# Building a Minibinder for the Sulfur Carrier Protein ThiS

ThiS is a small bacterial protein that carries sulfur for the synthesis of thiamin. The site considered here poses a mixed chemical problem. Its middle is a greasy patch of strand residues, which rewards close packing by nonpolar side chains. Its rim is made of loops carrying charged and polar groups, which need partners of opposite charge or matching hydrogen bonds. A binder has to satisfy both at once.

Every structure and every verdict on binding below is computed; nothing here has been measured.

Target (ThiS, from Bacteroidota): MQAFDNTDTGEHITVHVNDQIHRVQSGYSVSDLIRQLSLEARQGIALAVNSDVIPLSDWNRTLLNDRDHILIIHATQGG

Starting binder (71 residues): GPDETRTVTRIVNLSDENGNFLMRVRITKTTVGGEITLDVDIEREAPDAKLSRELLQELFSDIKDFIDADQ

Modelled complex:
């Protein structure tokens, strides 16, 4: 507990991306995660959260929860 | 011109272990001037469909193969 008793900013959750642990801010969407990973939608990304395949049109409204398992694949960049 | 567009589509139908339909996923790969865009769309989903881990991994393996097929 911080001595000032203010709500600490930056509450974080843990998610698994391709079996690697990542920390992200609580309230992050799939779009936010993609941005944090420096992946752009136009790079041909397929994504699932737990058992749900998430189409691109749903990325900005799909929120992540603590301990979510995210599977991402993307096209290798040409050249 | 030099910015030719190529679009290739694959349909993946997923069923549970009893052969019951779970989901149809349409995967579209669009290439414009070397830039690849992938669209993954759930065309149809059975009520309360839930993919096992094994089916999800198979689906994503198929998607990966599809992405790599013309690279």

Mutations are written as old residue, position, new residue. Each variant is compared with the reference, meaning the best design so far.

## The starting interface

The binder uses one strand and one helix. On the strand, binder Glu35 forms a salt bridge with target Arg42, Ile36 pairs backbone to backbone with target Gly44 and packs against target Ala75, and Leu38 covers target Gly44, Ile45 and Ala46. On the helix, binder Leu56, Phe60, Ile63 and Ile67 line up over the greasy patch. Between strand and helix, the backbone of binder Leu51 hydrogen-bonds to target Ser51.

## The helix core and the strand edge

The first variant carries F60L, in the middle of the binder's helix. It is predicted to bind worse, so the reference stays. Phe60 packs on target Ala46, Leu47, Ala48, Leu71 and Ile73. The variant's pose is too uncertain to show what Leu60 touches. Leucine is smaller and has no ring, so it probably covers less of this patch.

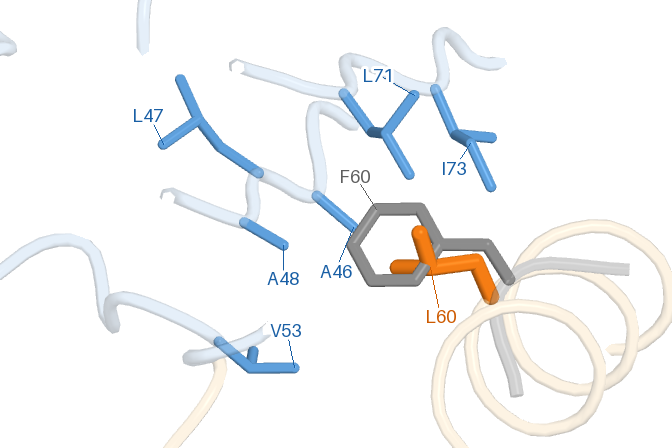
Close-up of F60L, with the old side chain in gray, the new one in orange, and target residues including Ala46, Leu47, Ala48, Leu71 and Ile73 in blue. The close-ups each come from a single predicted structure, whose polar contacts are dashed; a bond that most other predictions lack is treated as absent in the text.

The next variant combines T37L + E45K + R53Q + D70P. Computed binding goes up, and this becomes the reference. On the strand, binder Thr37 grazes target Arg42 and Gly44, while Leu37 grazes Arg42 and Gln43. Glu45 has no steady partner; Lys45 forms a salt bridge with target Asp52. On the helix, Arg53 also lacks a partner, and Gln53 hydrogen-bonds to target Ser51. Position 70 touches nothing either way. Binder Leu56 now packs on target Ser51 too. Opposite charges attract, so the Lys45 pairing is a plausible contributor, but the four mutations cannot be separated.

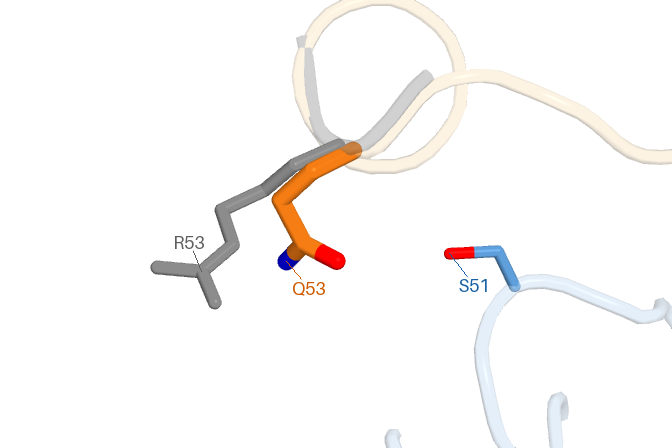
Close-up of R53Q beside target Ser51.

I36L + L59Y + F60Y + K64M changes one strand residue and three helix residues. This variant is predicted to bind far worse, and the reference is kept. Before the change, binder Ile36 packs on target Ala75, Phe60 fills the greasy patch, Leu59 grazes target Val53, and Lys64 grazes target Ile73 and His74. No reliable placement emerges for the new side chains. Tyrosine's hydroxyl may be a poor match for the greasy surface under position 60, though any of the four could be at fault.

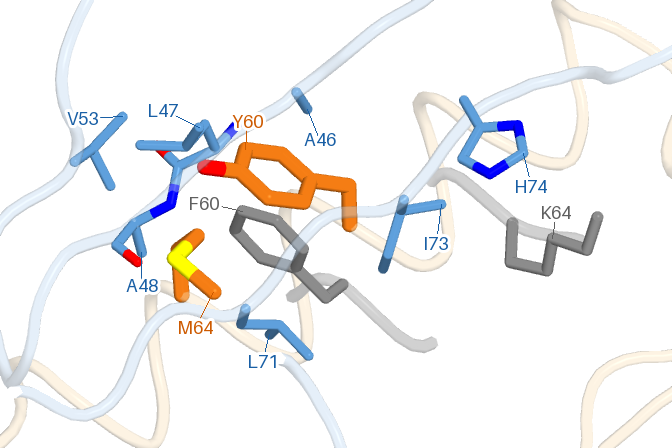
Close-up of F60Y and K64M, with target residues including Ala46, Leu71, Ile73 and His74.

## The loop before the helix and the helix's far end

V8E + L51P pairs a mutation on the binder's first strand with one in the loop before the helix. It is predicted to improve binding and becomes the reference. Position 8 has no steady target contact before or after. Leu51 lightly touches target Ser51 and Val53; Pro51 lightly touches only Ser51. The new contacts lie elsewhere: the backbone of binder Ile36 hydrogen-bonds to target Gln43, Arg44 forms a salt bridge with target Asp52, and Lys50 packs on that same aspartate. The mutated positions' own contacts do not explain the gain.

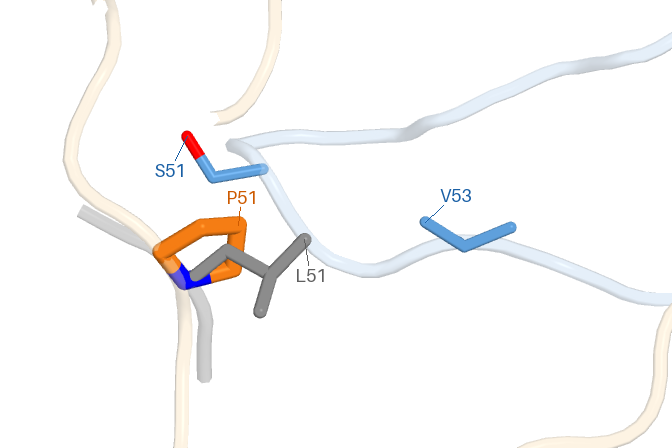
Close-up of L51P, with target Ser51 and Val53.

F60L is now made on this newer reference. Computed binding goes down sharply, and the reference stands. Here binder Phe60 reaches target Val53 as well as Ala46, Leu47, Ala48, Leu71 and Ile73. The variant's own contacts cannot be read with confidence. With only one mutation, the loss belongs to this swap, and the likely reason is again leucine's smaller, ringless side chain.

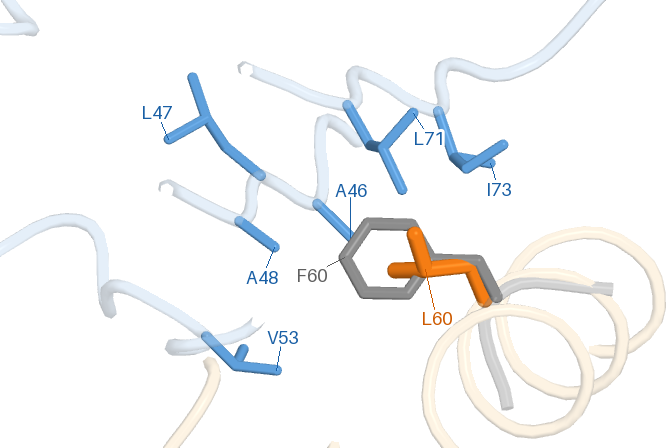
Close-up of F60L on the newer reference, with target residues including Ala46, Val53, Leu71 and Ile73.

D68E sits near the end of the helix. Alone, it is predicted to impair binding severely, so it is not carried forward. The side chain of binder Asp68 hydrogen-bonds to target Thr76 and to that residue's backbone; Glu68 only grazes Thr76. Other contacts vanish too: the Ile36 backbone bond to target Gln43, the packing of Ile63 on target Ile73, and the bond from the Lys64 side chain to the backbone of target His74. Glutamate has the same charge but is longer, and in this setting the extra length probably spoils the fit.

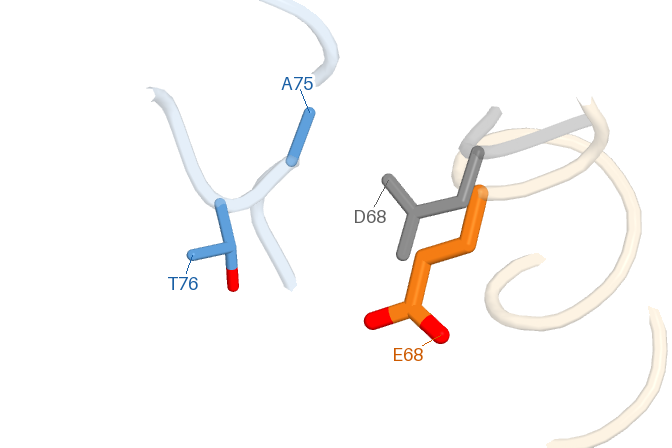
Close-up of D68E, with target Ala75 and Thr76.

## Strand, loop and helix together

G34S + I36S + K50Q + L56W spans all three regions. This variant is predicted to bind far worse; the reference is unchanged. Binder Gly34 only grazes target Gln43, but Ile36 makes backbone hydrogen bonds with Gln43 and Gly44, Lys50 packs on target Asp52, and Leu56 packs on target Ala48, Ser51 and Leu71. The new contacts cannot be modelled reliably. Tryptophan is much larger than leucine and may be too bulky at position 56, but the loss is shared among four mutations.

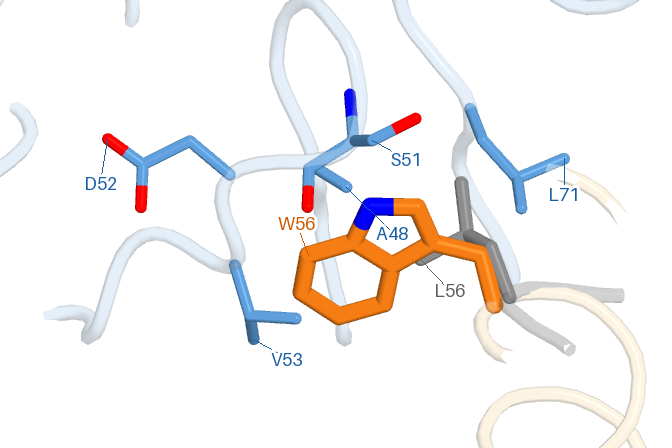
Close-up of L56W, laid onto the earlier design's pose, with target Ala48, Ser51, Asp52, Val53 and Leu71.

P51G + L56M + L59F + K64A concentrates on the helix and the loop leading into it. Computed binding drops a great deal, and the reference remains. In the reference, binder Pro51 and Leu59 make only slight contact, with target Ser51 and Val53 respectively. Leu56 packs on target Ala48, Ser51 and Leu71, and the Lys64 side chain hydrogen-bonds to target Thr76 and to the backbone of His74. The variant's pose is unclear, but alanine's side chain cannot form hydrogen bonds, so those of Lys64 are probably lost.

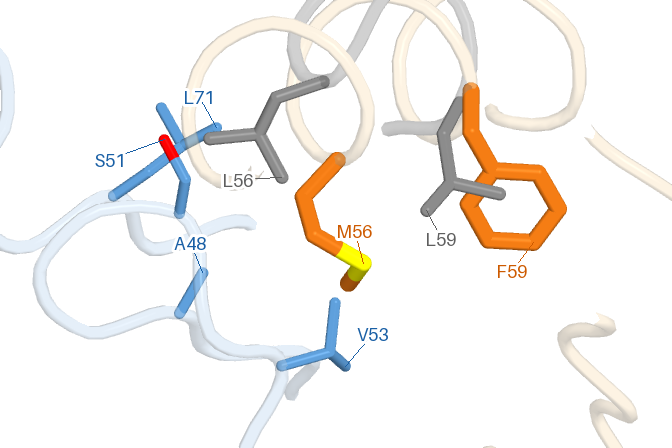
Close-up of L56M and L59F, laid onto the earlier design's pose, with target Ala48, Ser51, Val53 and Leu71.

I42V + L56V + F60W + I67V alters only nonpolar positions. It is predicted to bind far worse and is set aside. Binder Ile42 packs on target Val53, Leu56 and Phe60 cover the greasy patch, and Ile67 packs on target Gly44 and Ala75. What replaces these contacts is uncertain. All four new side chains are still nonpolar, so size is the likelier issue: three shrink and one grows. Which matters most cannot be told.

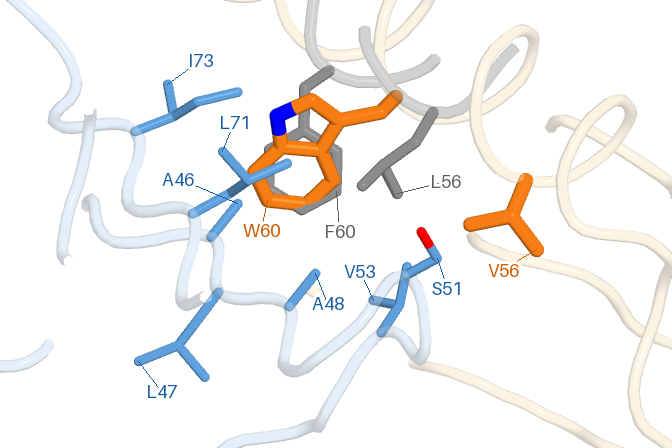
Close-up of F60W and L56V, with target residues including Ala46, Ala48, Val53, Leu71 and Ile73.

L38F + R44Q + K50S + L56M touches strand, loop and helix. Binding is predicted to be much worse, and the reference holds. Binder Leu38 packs on target Gly44, Arg44 forms a salt bridge with target Asp52, Lys50 packs on Asp52, and Leu56 packs on target Ala48, Ser51 and Leu71. The model does not settle on a pose for the variant. Glutamine and serine are uncharged, so two positive groups near Asp52 disappear, which may be part of the loss.

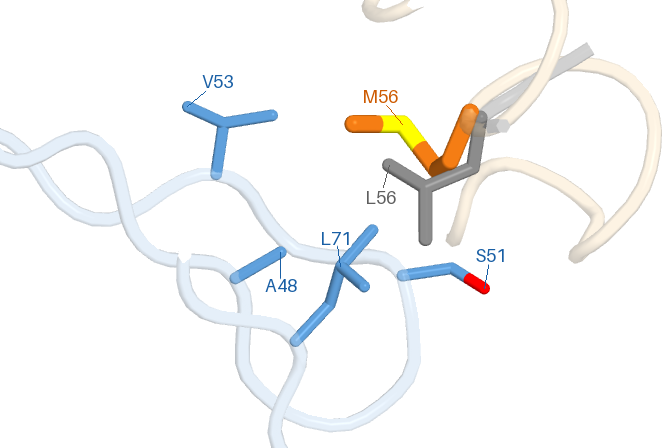
Close-up of L56M, laid onto the earlier design's pose, with target Ala48, Ser51, Val53 and Leu71.

P51Q + Q57D + F60M + K64S returns to the loop and helix. Computed binding goes down by a large margin, leaving the reference in place. Binder Pro51 and Gln57 have only light contacts, with target Ser51 and Leu71. Phe60 packs broadly over the greasy patch, and Lys64 hydrogen-bonds to Thr76 and the backbone of His74. The replacements' contacts are not predicted with confidence. Methionine has no aromatic ring and may cover the patch less well, but the other three mutations cloud the picture.

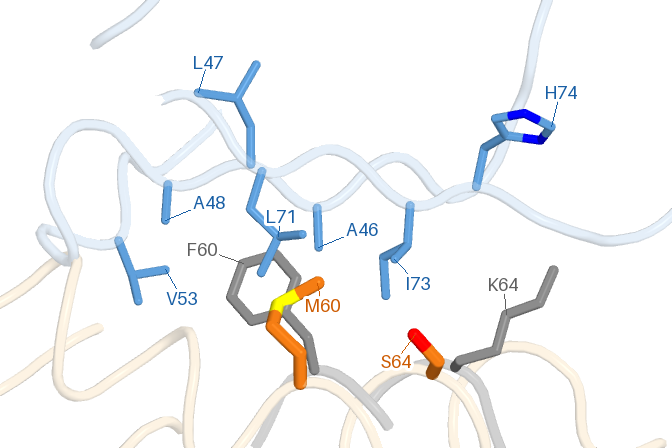
Close-up of F60M and K64S, laid onto the earlier design's pose, with target residues including Ala46, Leu71, Ile73 and His74.

E35D + I36L + L38K + I63M falls mostly on the strand. The variant is predicted to bind far worse than the reference, which stays. Binder Glu35 packs on target Gln43, Ile36 makes its backbone bonds to Gln43 and Gly44, Leu38 packs on Gly44, and Ile63 packs on target Ala46 and Ile73. No trustworthy pose shows their successors. Lysine puts a charge where leucine was making nonpolar contact, a plausible but unproven cause.

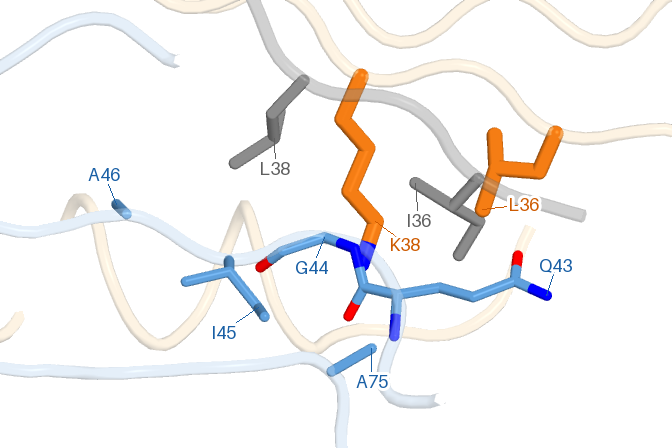
Close-up of L38K and I36L, laid onto the earlier design's pose, with target Gln43, Gly44, Ile45, Ala46 and Ala75.

V40G + R44Q + K50P + L59F again joins strand, loop and helix. It is predicted to impair binding strongly, and the reference is retained. Binder Val40 grazes target Val53 and Pro55, Arg44 and Lys50 both engage target Asp52, and Leu59 grazes Val53. The variant's contacts remain unresolved. Glutamine and proline again remove positive charge near Asp52, which may contribute.

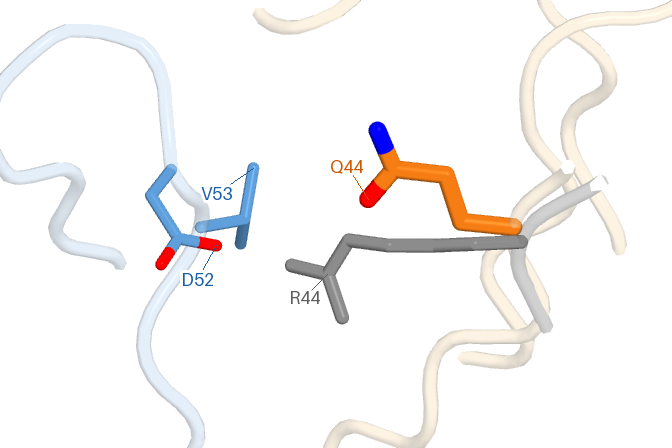
Close-up of R44Q, laid onto the earlier design's pose, with target Asp52 and Val53.

## The charged rim and the helix end

M23R + I42P + Q57K + D68E changes two strand and two helix positions. Computed binding goes up, and this variant becomes the reference. Binder Met23 has no steady contact, while Arg23 grazes target Ser51 and Asp52. Ile42 packs on target Val53; Pro42 packs on Val53 and Pro55. Gln57 grazes target Leu71, whereas Lys57 packs on it and forms a salt bridge with target Asp19. Glu68 keeps a hydrogen bond to Thr76 but loses the one to its backbone.

Elsewhere, Glu35 now packs on target Arg42, and Ile36 pairs backbone to backbone with Arg42 and packs on Gly44. In exchange, Ile36 loses its bond to Gln43, and Arg44 and Lys50 lose their contacts with Asp52. The new opposite-charge pair at Asp19 may help, but no single mutation can claim the gain.

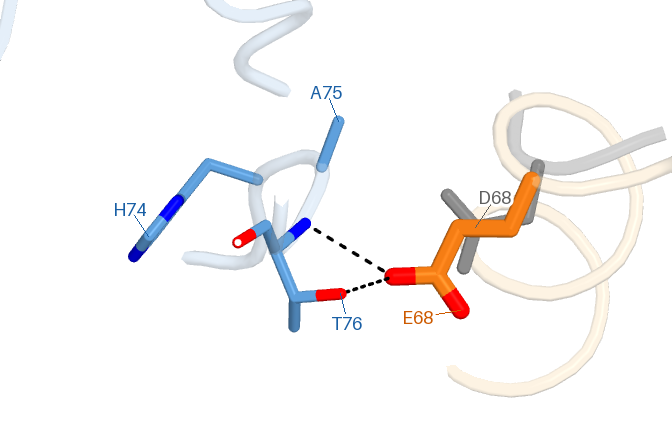
Close-up of D68E, with target His74, Ala75 and Thr76.

I67A trims one side chain near the helix end. This variant is predicted to bind better and becomes the reference. Binder Ile67 packs on target His74 and Ala75; Ala67 just brushes Ala75. Meanwhile, Ile36 gains packing on target Gln77, Phe60 on Val53, and Glu68 on Ala75, while Leu38, Val40 and Ile63 lose packing on Ala46. The smaller side chain may relieve crowding, letting neighbors settle closer.

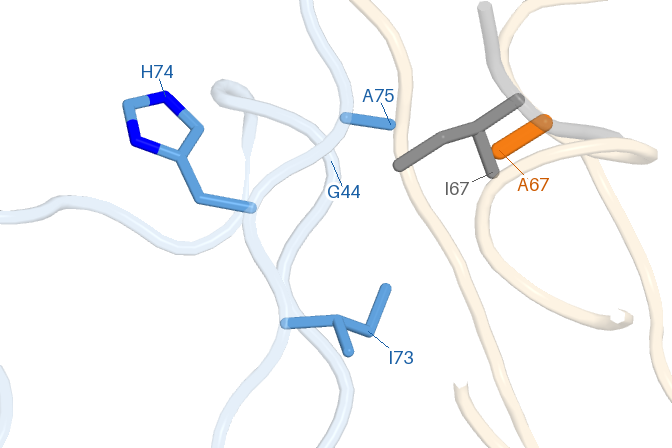
Close-up of I67A, with target Gly44, Ile73, His74 and Ala75.

L37T + K57Q + K64Q + A67I comes next. It is predicted to bind far worse, so the reference is kept. Binder Leu37 packs on target Ala41 and Leu56, but Thr37 only grazes Gly44. Gln57 loses both the salt bridge to Asp19 and the packing on Leu71. Gln64 preserves Lys64's packing on Ile73 and its bond to the backbone of His74. Ile67 packs on Ile73 and Ala75.

Arg23 gains a salt bridge with Asp52, Val40 packs on Ala46, and Ile63 packs on Ile73, but Glu35 and Ile36 lose their contacts with Arg42. Glutamine has no charge to pair with Asp19, one likely part of a shared loss.

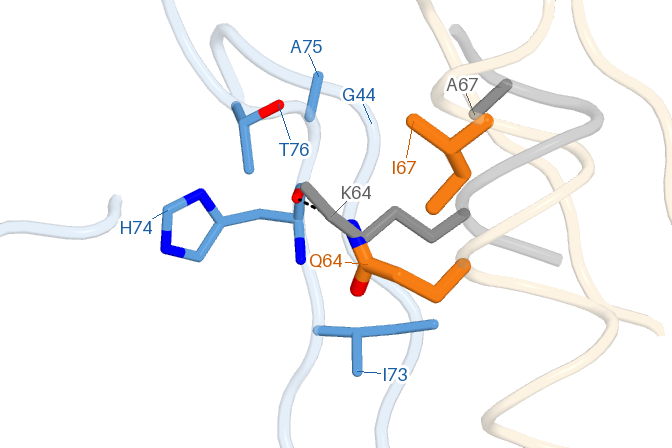
Close-up of K64Q and A67I, with target residues including Gly44, Ile73, His74, Ala75 and Thr76.

R23K + L59V pairs a strand position with a helix position. Predicted binding is worse, and the reference stays. Binder Arg23 merely brushes target Ser51, yet Lys23 hydrogen-bonds to that residue's backbone and forms a salt bridge with Asp52. Leu59 grazes Val53; Val59 touches nothing steadily. The backbone of Pro51 gains a hydrogen bond to Ser51, while Lys50 loses its packing there. On balance, these contacts do not explain the decline.

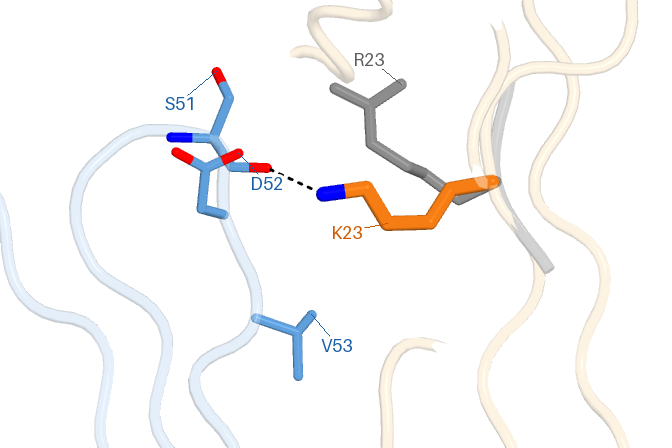
Close-up of R23K, with target Ser51, Asp52 and Val53.

## The helix core and the buried strand

F60L is made once more, now on the current reference. Predicted binding is about the same, so the reference is not replaced. Phe60 packs on target Ala46, Leu47, Ala48, Val53, Leu71 and Ile73; Leu60 keeps Ala46, Leu71 and Ile73. Arg23 gains a salt bridge with Asp52, while Glu35 and Ile36 lose their contacts with Arg42. Leucine is still nonpolar, which may be enough in this setting.

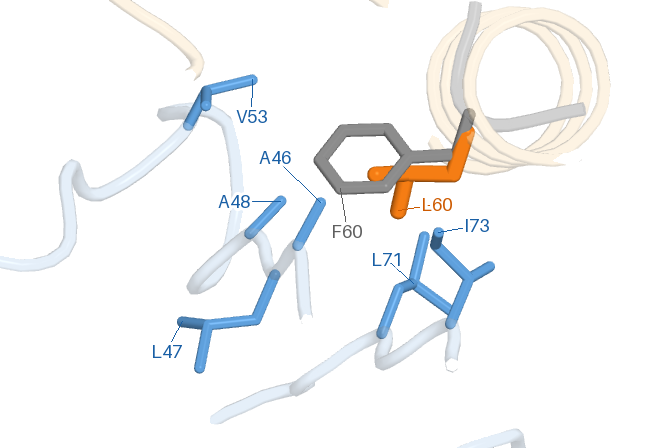
Close-up of F60L on the current reference, with target residues including Ala46, Leu47, Val53, Leu71 and Ile73.

I27V lies on the binder's second strand, away from the target. It leaves computed binding essentially unchanged, and the reference stays. Neither Ile27 nor Val27 has a steady target contact, though binder Val25 gains packing on target Val53. The two side chains are similar in size and both nonpolar, consistent with the small effect.

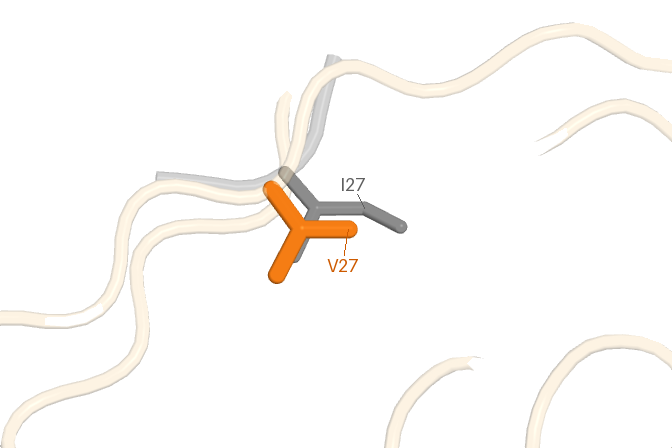
Close-up of I27V, where no target residue is close enough to be drawn.

## The finished interface

The best design overall is the reference set by I67A, which is predicted to bind far better than the starting design.

Final binder: GPDETRTETRIVNLSDENGNFLRRVRITKTTVGGEILLDVDPERKAPDAKPSQELLKELFSDIKDFAEAPQ

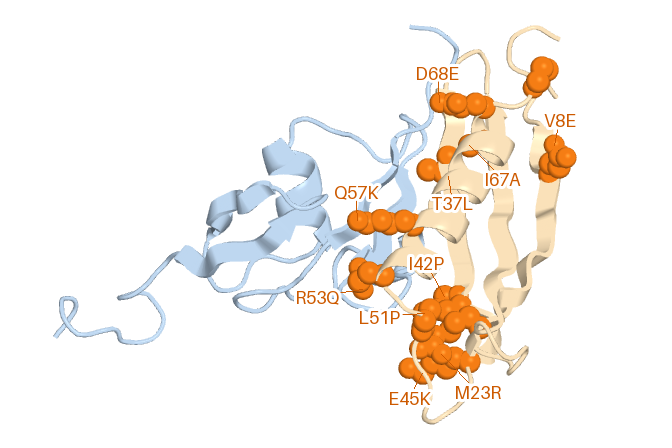
The whole final complex, with the target in pale blue, the binder in pale orange, and side chains that differ from the start as orange spheres.

## What this target wants from a binder

For the greasy patch, the predictions favor nonpolar side chains from the helix, with Phe60 at the center. Leucine there is predicted to be worse in two settings and equivalent in the last, so the need for an aromatic ring depends on the surroundings. Tyrosine, tryptophan and methionine appear only in combinations that fail by prediction, so each remains in doubt. Leu56 is likewise retained, although its replacements were never tested alone.

Position 67 has the clearest lesson about size: alanine is predicted to beat isoleucine as a single change. More greasy contact is not automatically better.

Around the rim, the predictions favor positive side chains facing the target's acids: Lys57 toward Asp19 and Lys45 toward Asp52. Glu35 provides the reverse pairing with Arg42. Lys64 suits the backbone of His74, though glutamine keeps that contact. An acid suits position 68 beside Thr76, but the choice between aspartate and glutamate depends on context: the switch is harmful alone, yet part of a later improvement.

Along the strand, Ile36 supplies backbone pairing and packing, while Leu37, Leu38, Val40 and Pro42 add nonpolar cover. Things to avoid, tentatively, are a charge at position 38, loss of the positive charge at position 57, and extra bulk at position 67. The evidence for the first two comes only from combined mutations, so they are best treated as leads to test one at a time.